The target is a YqeY-like protein from unclassified Markadamsvirinae.

Target sequence: MQQVIEFLDQCIDGATRRKIFSAVTMYKTFKAELVRKFGKTPTWDEAAALAKTQIGNYEKAEKEAADRGLEYTPPLDEIEFLQEFIPQQMSESEIRSFFATSGLTNKGKLMKAIKDAHPNKYDGALAAQIAGEFNATDKFN

Starting minibinder: QPVVMKFDSPEFDQALAQFAEQNGMTADELDALLQNADTADPAERELLRRFYRYAREFRYELLRRQQ

Co-folded model of the target and the binder:
Amino acid sequence: MQQVIEFLDQCIDGATRRKIFSAVTMYKTFKAELVRKFGKTPTWDEAAALAKTQIGNYEKAEKEAADRGLEYTPPLDEIEFLQEFIPQQMSESEIRSFFATSGLTNKGKLMKAIKDAHPNKYDGALAAQIAGEFNATDKFN
Amino acid sequence: QPVVMKFDSPEFDQALAQFAEQNGMTADELDALLQNADTADPAERELLRRFYRYAREFRYELLRRQQ
Repeated sequence: MQQVIEFLDQCIDGATRRKIFSAVTMYKTFKAELVRKFGKTPTWDEAAALAKTQIGNYEKAEKEAADRGLEYTPPLDEIEFLQEFIPQQMSESEIRSFFATSGLTNKGKLMKAIKDAHPNKYDGALAAQIAGEFNATDKFN
Repeated sequence: QPVVMKFDSPEFDQALAQFAEQNGMTADELDALLQNADTADPAERELLRRFYRYAREFRYELLRRQQ
């Protein structure tokens, strides 16, 4: 796995050669923020964390606008771009299989188990929903 | 770790060509749309968003098959 900044520079160069300047802007902006936050040698985990933070900021802005009765549509193409830095997410069936084979039925224990085994690789709300289904049928309550 | 699609890679070219075909356009038309994304209308921006998602999933599938 190459260094994040080197990879981003290659992506910027490639997008520039293809004249996809919207992508160049997105890569350069992300690189600048990554370096500002984490220094010259950020890790892939730090890049994933920044991407999640930026998506979360867009989600908060959307919620704040809605609370004020204002129209706001976050930049969906940039959100898809940021998703590329976040590890591939477990499907619903993969989460169910993990919980089913864990031997656990308590929601809190299930959520700790998936966090320990697959950090940042699942949708938290989806996992919590599925864990709640296991807890609802729990015979150990 | 995360997989980011390089814009000058063979994988990107494959994804671009396949997505364009599936959406009734030429690879050159999609490439031109990408080059002019900053002036794209909402429908075109949605198509580009779908392309970015497709390209990301295409790359993930390739890596999954390498295991």

All structures and binding effects described here are predicted by computation, not measured.

## Variant 1

Binder Asp8 and Asp31 form salt bridges with target Arg17 and Arg18, respectively. What do Asp8→Gln and Asp31→Arg do?

Result: Predicted affinity decreases sharply, and the binder cannot be placed reliably. Removing negative charges and adding a positive one probably suits these arginines poorly.

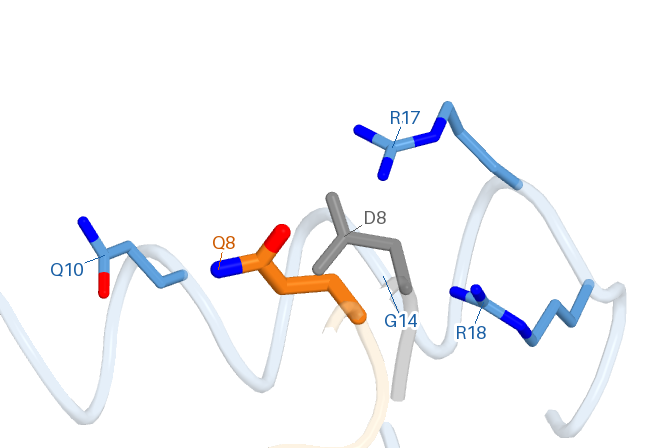
Asp8→Gln is shown near target Gly14, Arg17 and Arg18, with the old side chain gray, the new orange and target residues blue. These views use one predicted model apiece and draw its polar contacts as dashes; some don't hold up in repeat predictions, and the text doesn't count them.

## Variant 2

Binder loop residue Val3 grazes target Glu84, while Phe12, in helix 1, rests against target Arg18 and Ile20. How do Val3→Ile and Phe12→Glu fare?

Result: The modelled interface deteriorates greatly, leaving no dependable arrangement. Losing the aromatic ring may be costly, but neither substitution is tested alone.

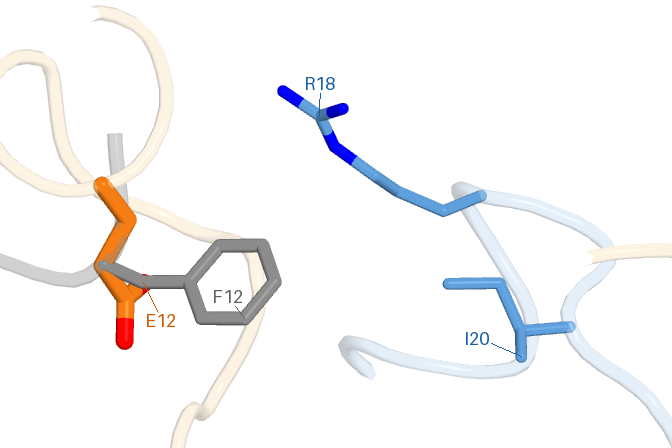
Phe12→Glu is shown with target Arg18 and Ile20.

## Variant 3

Binder Gln1 contacts target Met1 and Trp44. Tyr60, in helix 3, hydrogen-bonds to the target's Ile86 backbone and lies against its Gln88. What follows from Gln1→Gly and Tyr60→Trp?

Result: Predicted affinity is essentially unchanged, so the starting design remains the incumbent, the best so far. Gly1 only brushes Met1. Trp60 loses the hydrogen bond but still meets Gln88, which may suffice.

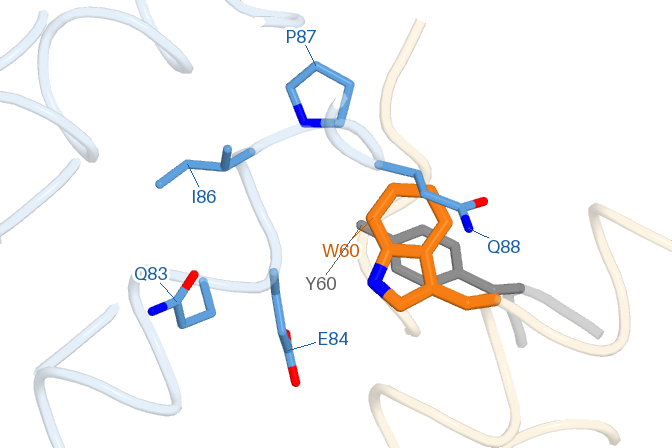
Tyr60→Trp appears beside target Ile86, Pro87 and Gln88.

## Variant 4

Binder Asp13 forms a salt bridge with target Arg18. Tyr52, in helix 3, lightly touches target residues including Met26, Glu80 and Glu84. What about Asp13→Glu with Tyr52→Phe?

Result: The pair is computed to be unfavorable, and the binder's placement becomes uncertain. Either the longer acid or the missing hydroxyl could be responsible.

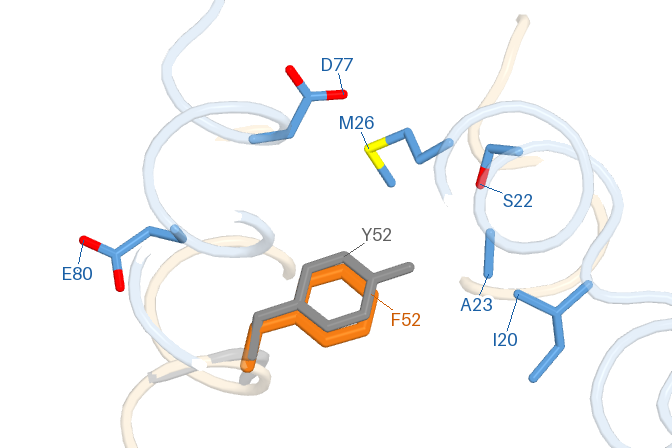
Tyr52→Phe is drawn with target Met26, Asp77 and Glu80.

## Variant 5

In the binder's opening loop, Lys6 contacts target Phe7 and hydrogen-bonds to target Gln10. Binder Asp31 pairs with target Arg18. Do Lys6→Ile and Asp31→Asn matter?

Result: The modelled interface holds about level, and the incumbent stays. Ile6 makes no lasting contact, while Asn31 hydrogen-bonds to Arg18, suggesting that a short neutral partner can serve there.

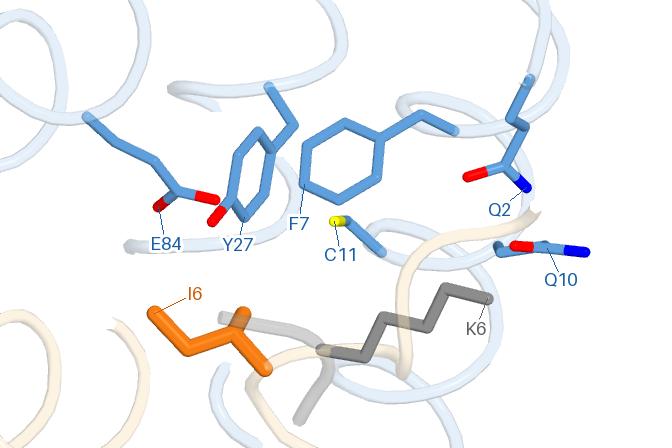
Lys6→Ile is shown near target Phe7, Gln10 and Cys11.

## Variant 6

Binder Lys6 again starts against target Phe7 and Gln10, and binder Tyr52 skims a patch including target Glu80 and Glu84. What happens with Lys6→Asn and Tyr52→Arg?

Result: Predicted affinity increases greatly, and both substitutions enter the new incumbent. Asn6 grazes target Gln10, Cys11 and Gly14, and Arg52 settles against Glu80. Binder Arg49 gains a salt bridge with target Asp77 and Asp8 leans on target Arg17, though Phe12 leaves target Ile20. Extra positive charge plausibly suits the acidic patch, but the credit cannot be divided.

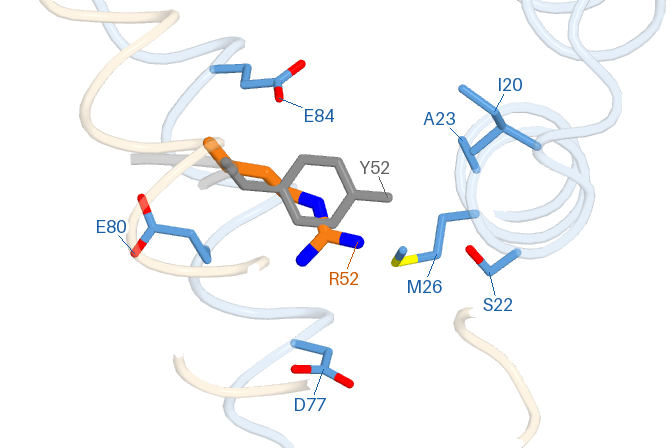
Tyr52→Arg appears with target Asp77, Glu80 and Glu84.

## Variant 7

Binder Arg45, in helix 3, forms a salt bridge with target Asp77. What does Arg45→Gln do?

Result: It is computed to be strongly unfavorable. Gln45 finds no stable partner, and binder Arg49 and Arg52 lose their packing against target Glu80. The salt bridge probably helps seat the whole helix.

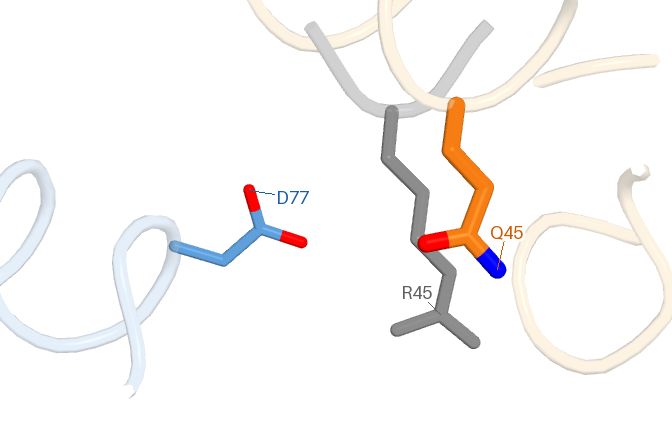
Arg45→Gln is drawn beside target Asp77.

## Variant 8

Binder Asn6 sits loosely by target Gln10, Cys11 and Gly14, and binder Asp13 pairs with target Arg18. How do Asn6→Pro and Asp13→Met compare?

Result: Predicted affinity decreases steeply, with no trustworthy model of the complex. Methionine cannot form the salt bridge, and proline may distort the loop; either could contribute.

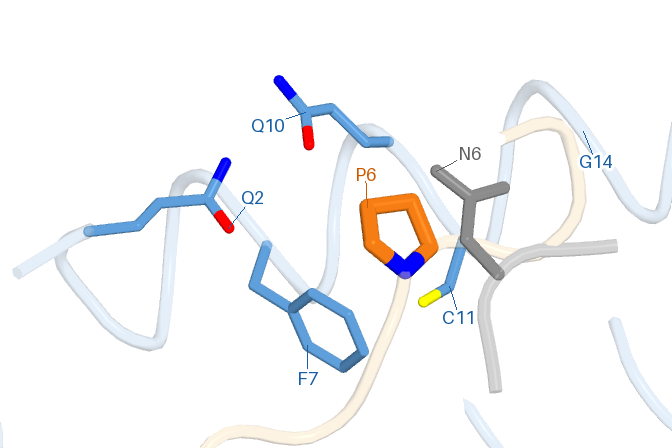
Asn6→Pro is shown near target Gln10, Cys11 and Gly14.

## Variant 9

Binder Arg49 contacts target Leu76 and Glu80 and forms a salt bridge with Asp77, while binder Arg52 also meets Glu80. What comes of Arg49→Gln and Arg52→Gln?

Result: The modelled interface deteriorates severely, and the binding position is unresolved. Glutamine is polar but uncharged, so attraction to the acidic patch probably weakens.

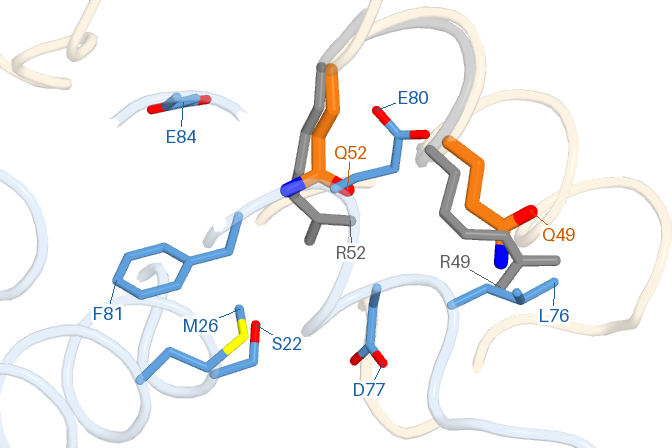
Arg49→Gln and Arg52→Gln appear with target Leu76, Asp77, Glu80 and Glu84.

## Variant 10

Binder loop residues Gln1 and Asp38 just reach target Met1 and Ser22, respectively. What is the effect of Gln1→Arg and Asp38→Asn?

Result: The pair is computed to be highly unfavorable, and no reliable placement emerges. Such faint original contacts do not explain the loss.

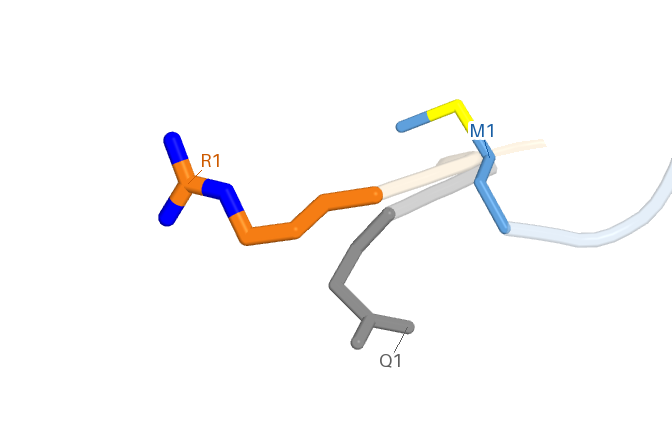
Gln1→Arg is drawn beside target Met1.

## Variant 11

Binder Val3 lies against target Glu84, and binder Asp31 pairs with target Arg18. Where do Val3→Glu and Asp31→Gln lead?

Result: Predicted affinity decreases greatly, and the complex is poorly defined. Glu3 may repel Glu84, or Gln31 may be too long to serve as asparagine did.

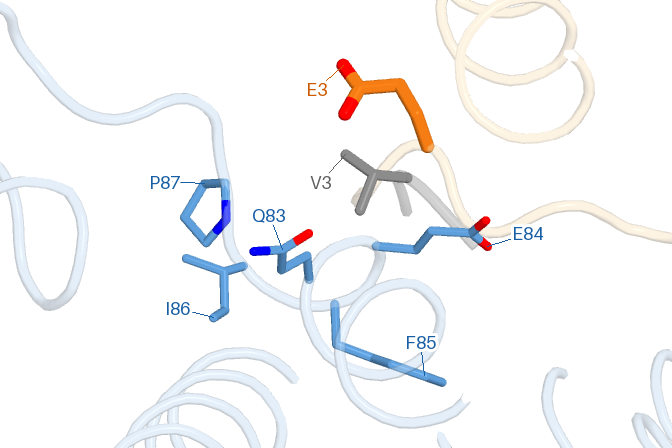
Val3→Glu is shown near target Gln83, Glu84 and Phe85.

## Variant 12

Ala37, in the binder loop after helix 2, grazes target Ser22. How does Ala37→Gln fare?

Result: The modelled interface deteriorates drastically, leaving the binder's position in doubt. A larger side chain may crowd this spot, though the contacts do not establish that.

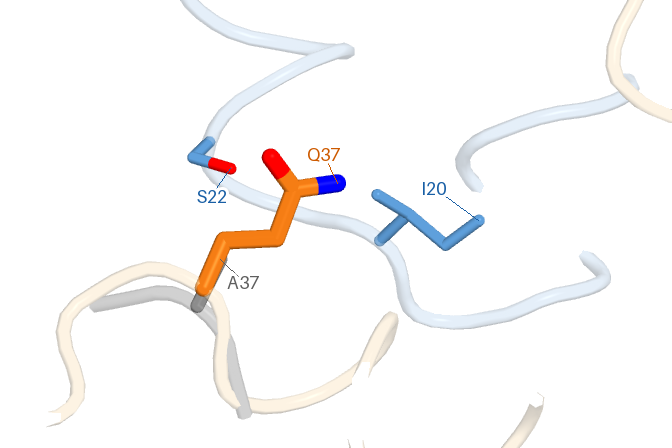
Ala37→Gln appears with target Ile20 and Ser22.

## Variant 13

Binder Phe12 rests against target Arg18. What does adding a hydroxyl through Phe12→Tyr do?

Result: The substitution is computed to be unfavorable. Tyr12 still meets Arg18, while binder Asp8 loses its packing against target Arg17. These small differences leave the cause unclear.

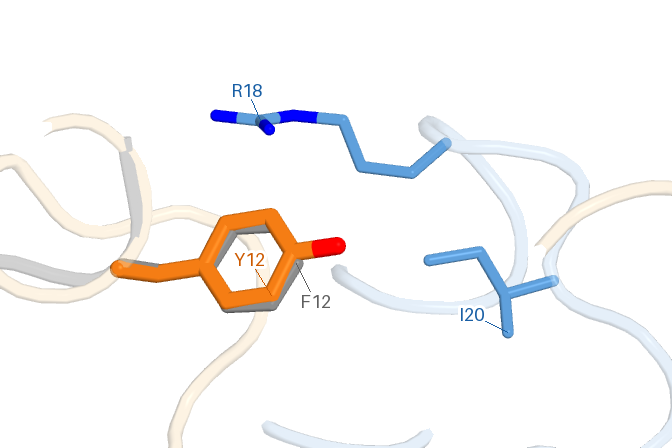
Phe12→Tyr is drawn with target Arg18 and Ile20.

## Variant 14

Binder Tyr60 hydrogen-bonds to the backbone of target Ile86 and Gln88 and leans on Gln88. What does removing its hydroxyl through Tyr60→Phe do?

Result: Predicted affinity decreases. Phe60 keeps no persistent contact. The hydroxyl probably tethers the ring, whereas the larger tryptophan of variant 3 could reach Gln88 without it.

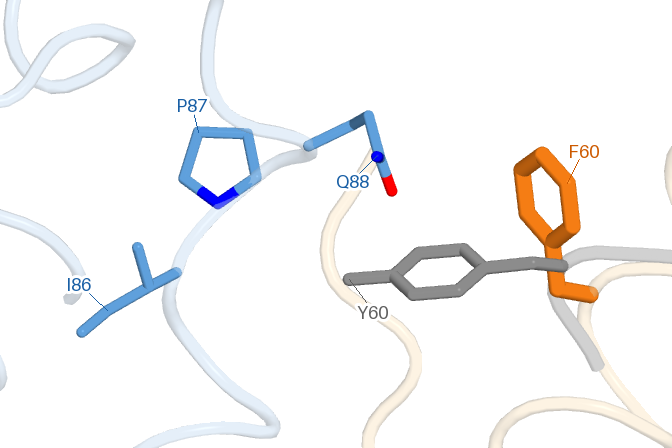
Tyr60→Phe is shown beside target Ile86, Pro87 and Gln88.

## Variant 15

Binder loop residue Phe7 contacts target Ala15, Ile20 and Ala23, and its backbone hydrogen-bonds to target Arg18. What follows from Phe7→Pro?

Result: The modelled interface improves, and this variant becomes the incumbent. Pro7 keeps the hydrogen bond and nestles against target Cys11, Ala15 and Tyr27. Binder Asn6 now meets Cys11 and hydrogen-bonds to the target's Gln10 backbone, although Met5 loses a backbone hydrogen bond to Tyr27 and Asp8 its packing on target Arg17. Proline may stiffen the loop in a shape that fits.

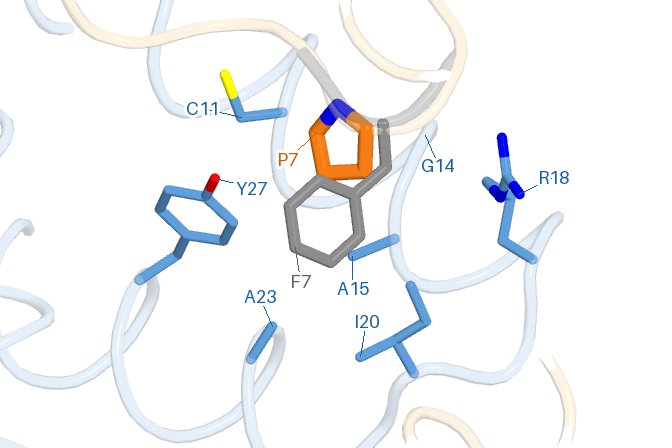
Phe7→Pro appears with target Cys11, Ala15, Arg18 and Tyr27.

## Variant 16

Binder Val3 now only brushes target Glu84 and Ile86. What happens with Val3→Ala?

Result: It is computed to be favorable and joins the incumbent. Ala3 makes a backbone-to-backbone hydrogen bond with Glu84, while binder Gln1, Pro2 and Val4 gain contact with target Met1, Phe85 and Trp44, respectively. The smaller side chain probably lets the loop lie closer.

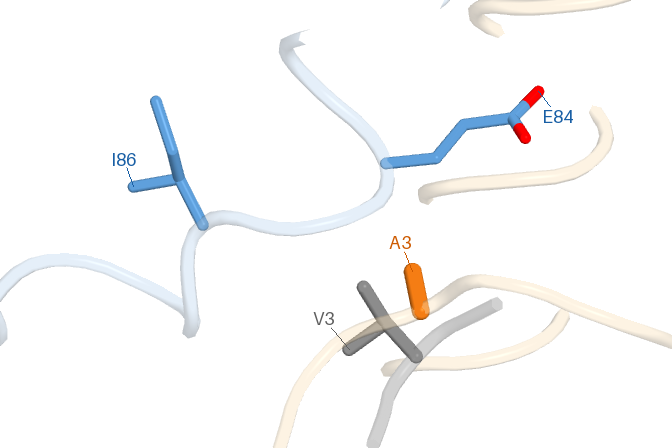
Val3→Ala is drawn beside target Glu84 and Ile86.

## The final design

The best design overall carries Val3→Ala, Lys6→Asn, Phe7→Pro and Tyr52→Arg. Its interface is confidently modelled, and its predicted affinity is far above that of the starting design.

Final sequence: QPAVMNPDSPEFDQALAQFAEQNGMTADELDALLQNADTADPAERELLRRFRRYAREFRYELLRRQQ

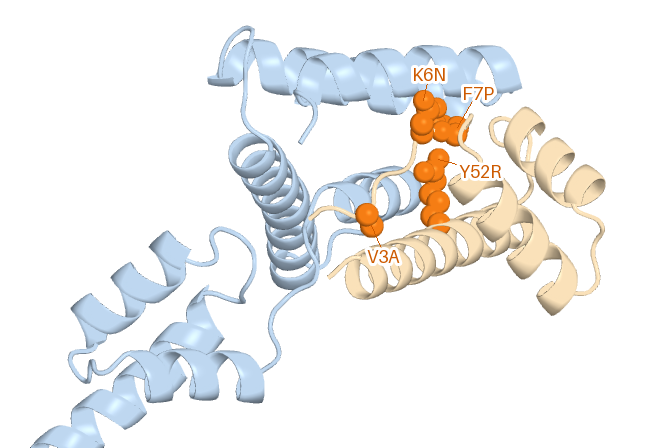
The final complex shows the target in pale blue, the binder in pale orange and the changed side chains as orange spheres.

## What does this target want?

The predictions favor arginines along binder helix 3, at 45, 49, 52, 53 and 56, facing target Asp77, Glu80 and Glu84. Glutamine is costly at 45, and at 49 and 52 together. Farther along, tyrosine at 60 reaches the target backbone, and phenylalanine serves less well.

Target Arg17 and Arg18 call for the opposite charge, supplied by binder Asp8, Asp13 and Asp31, with Phe12 alongside. Asparagine appears tolerable at 31, but the other changes to these aspartates, all made in pairs, accompany predicted losses. Binder Leu34 and Gln35 add contacts with target Ile20 and Lys19, respectively.

In the opening loop, the predictions favor compact residues: alanine at 3 and proline at 7, with Asn6 hydrogen-bonding to the target backbone and nonpolar Pro2 and Val4 against target Trp44 and Phe85. They argue against tyrosine at 12 and glutamine at 37, where even a faint contact does not mean a position is free to change.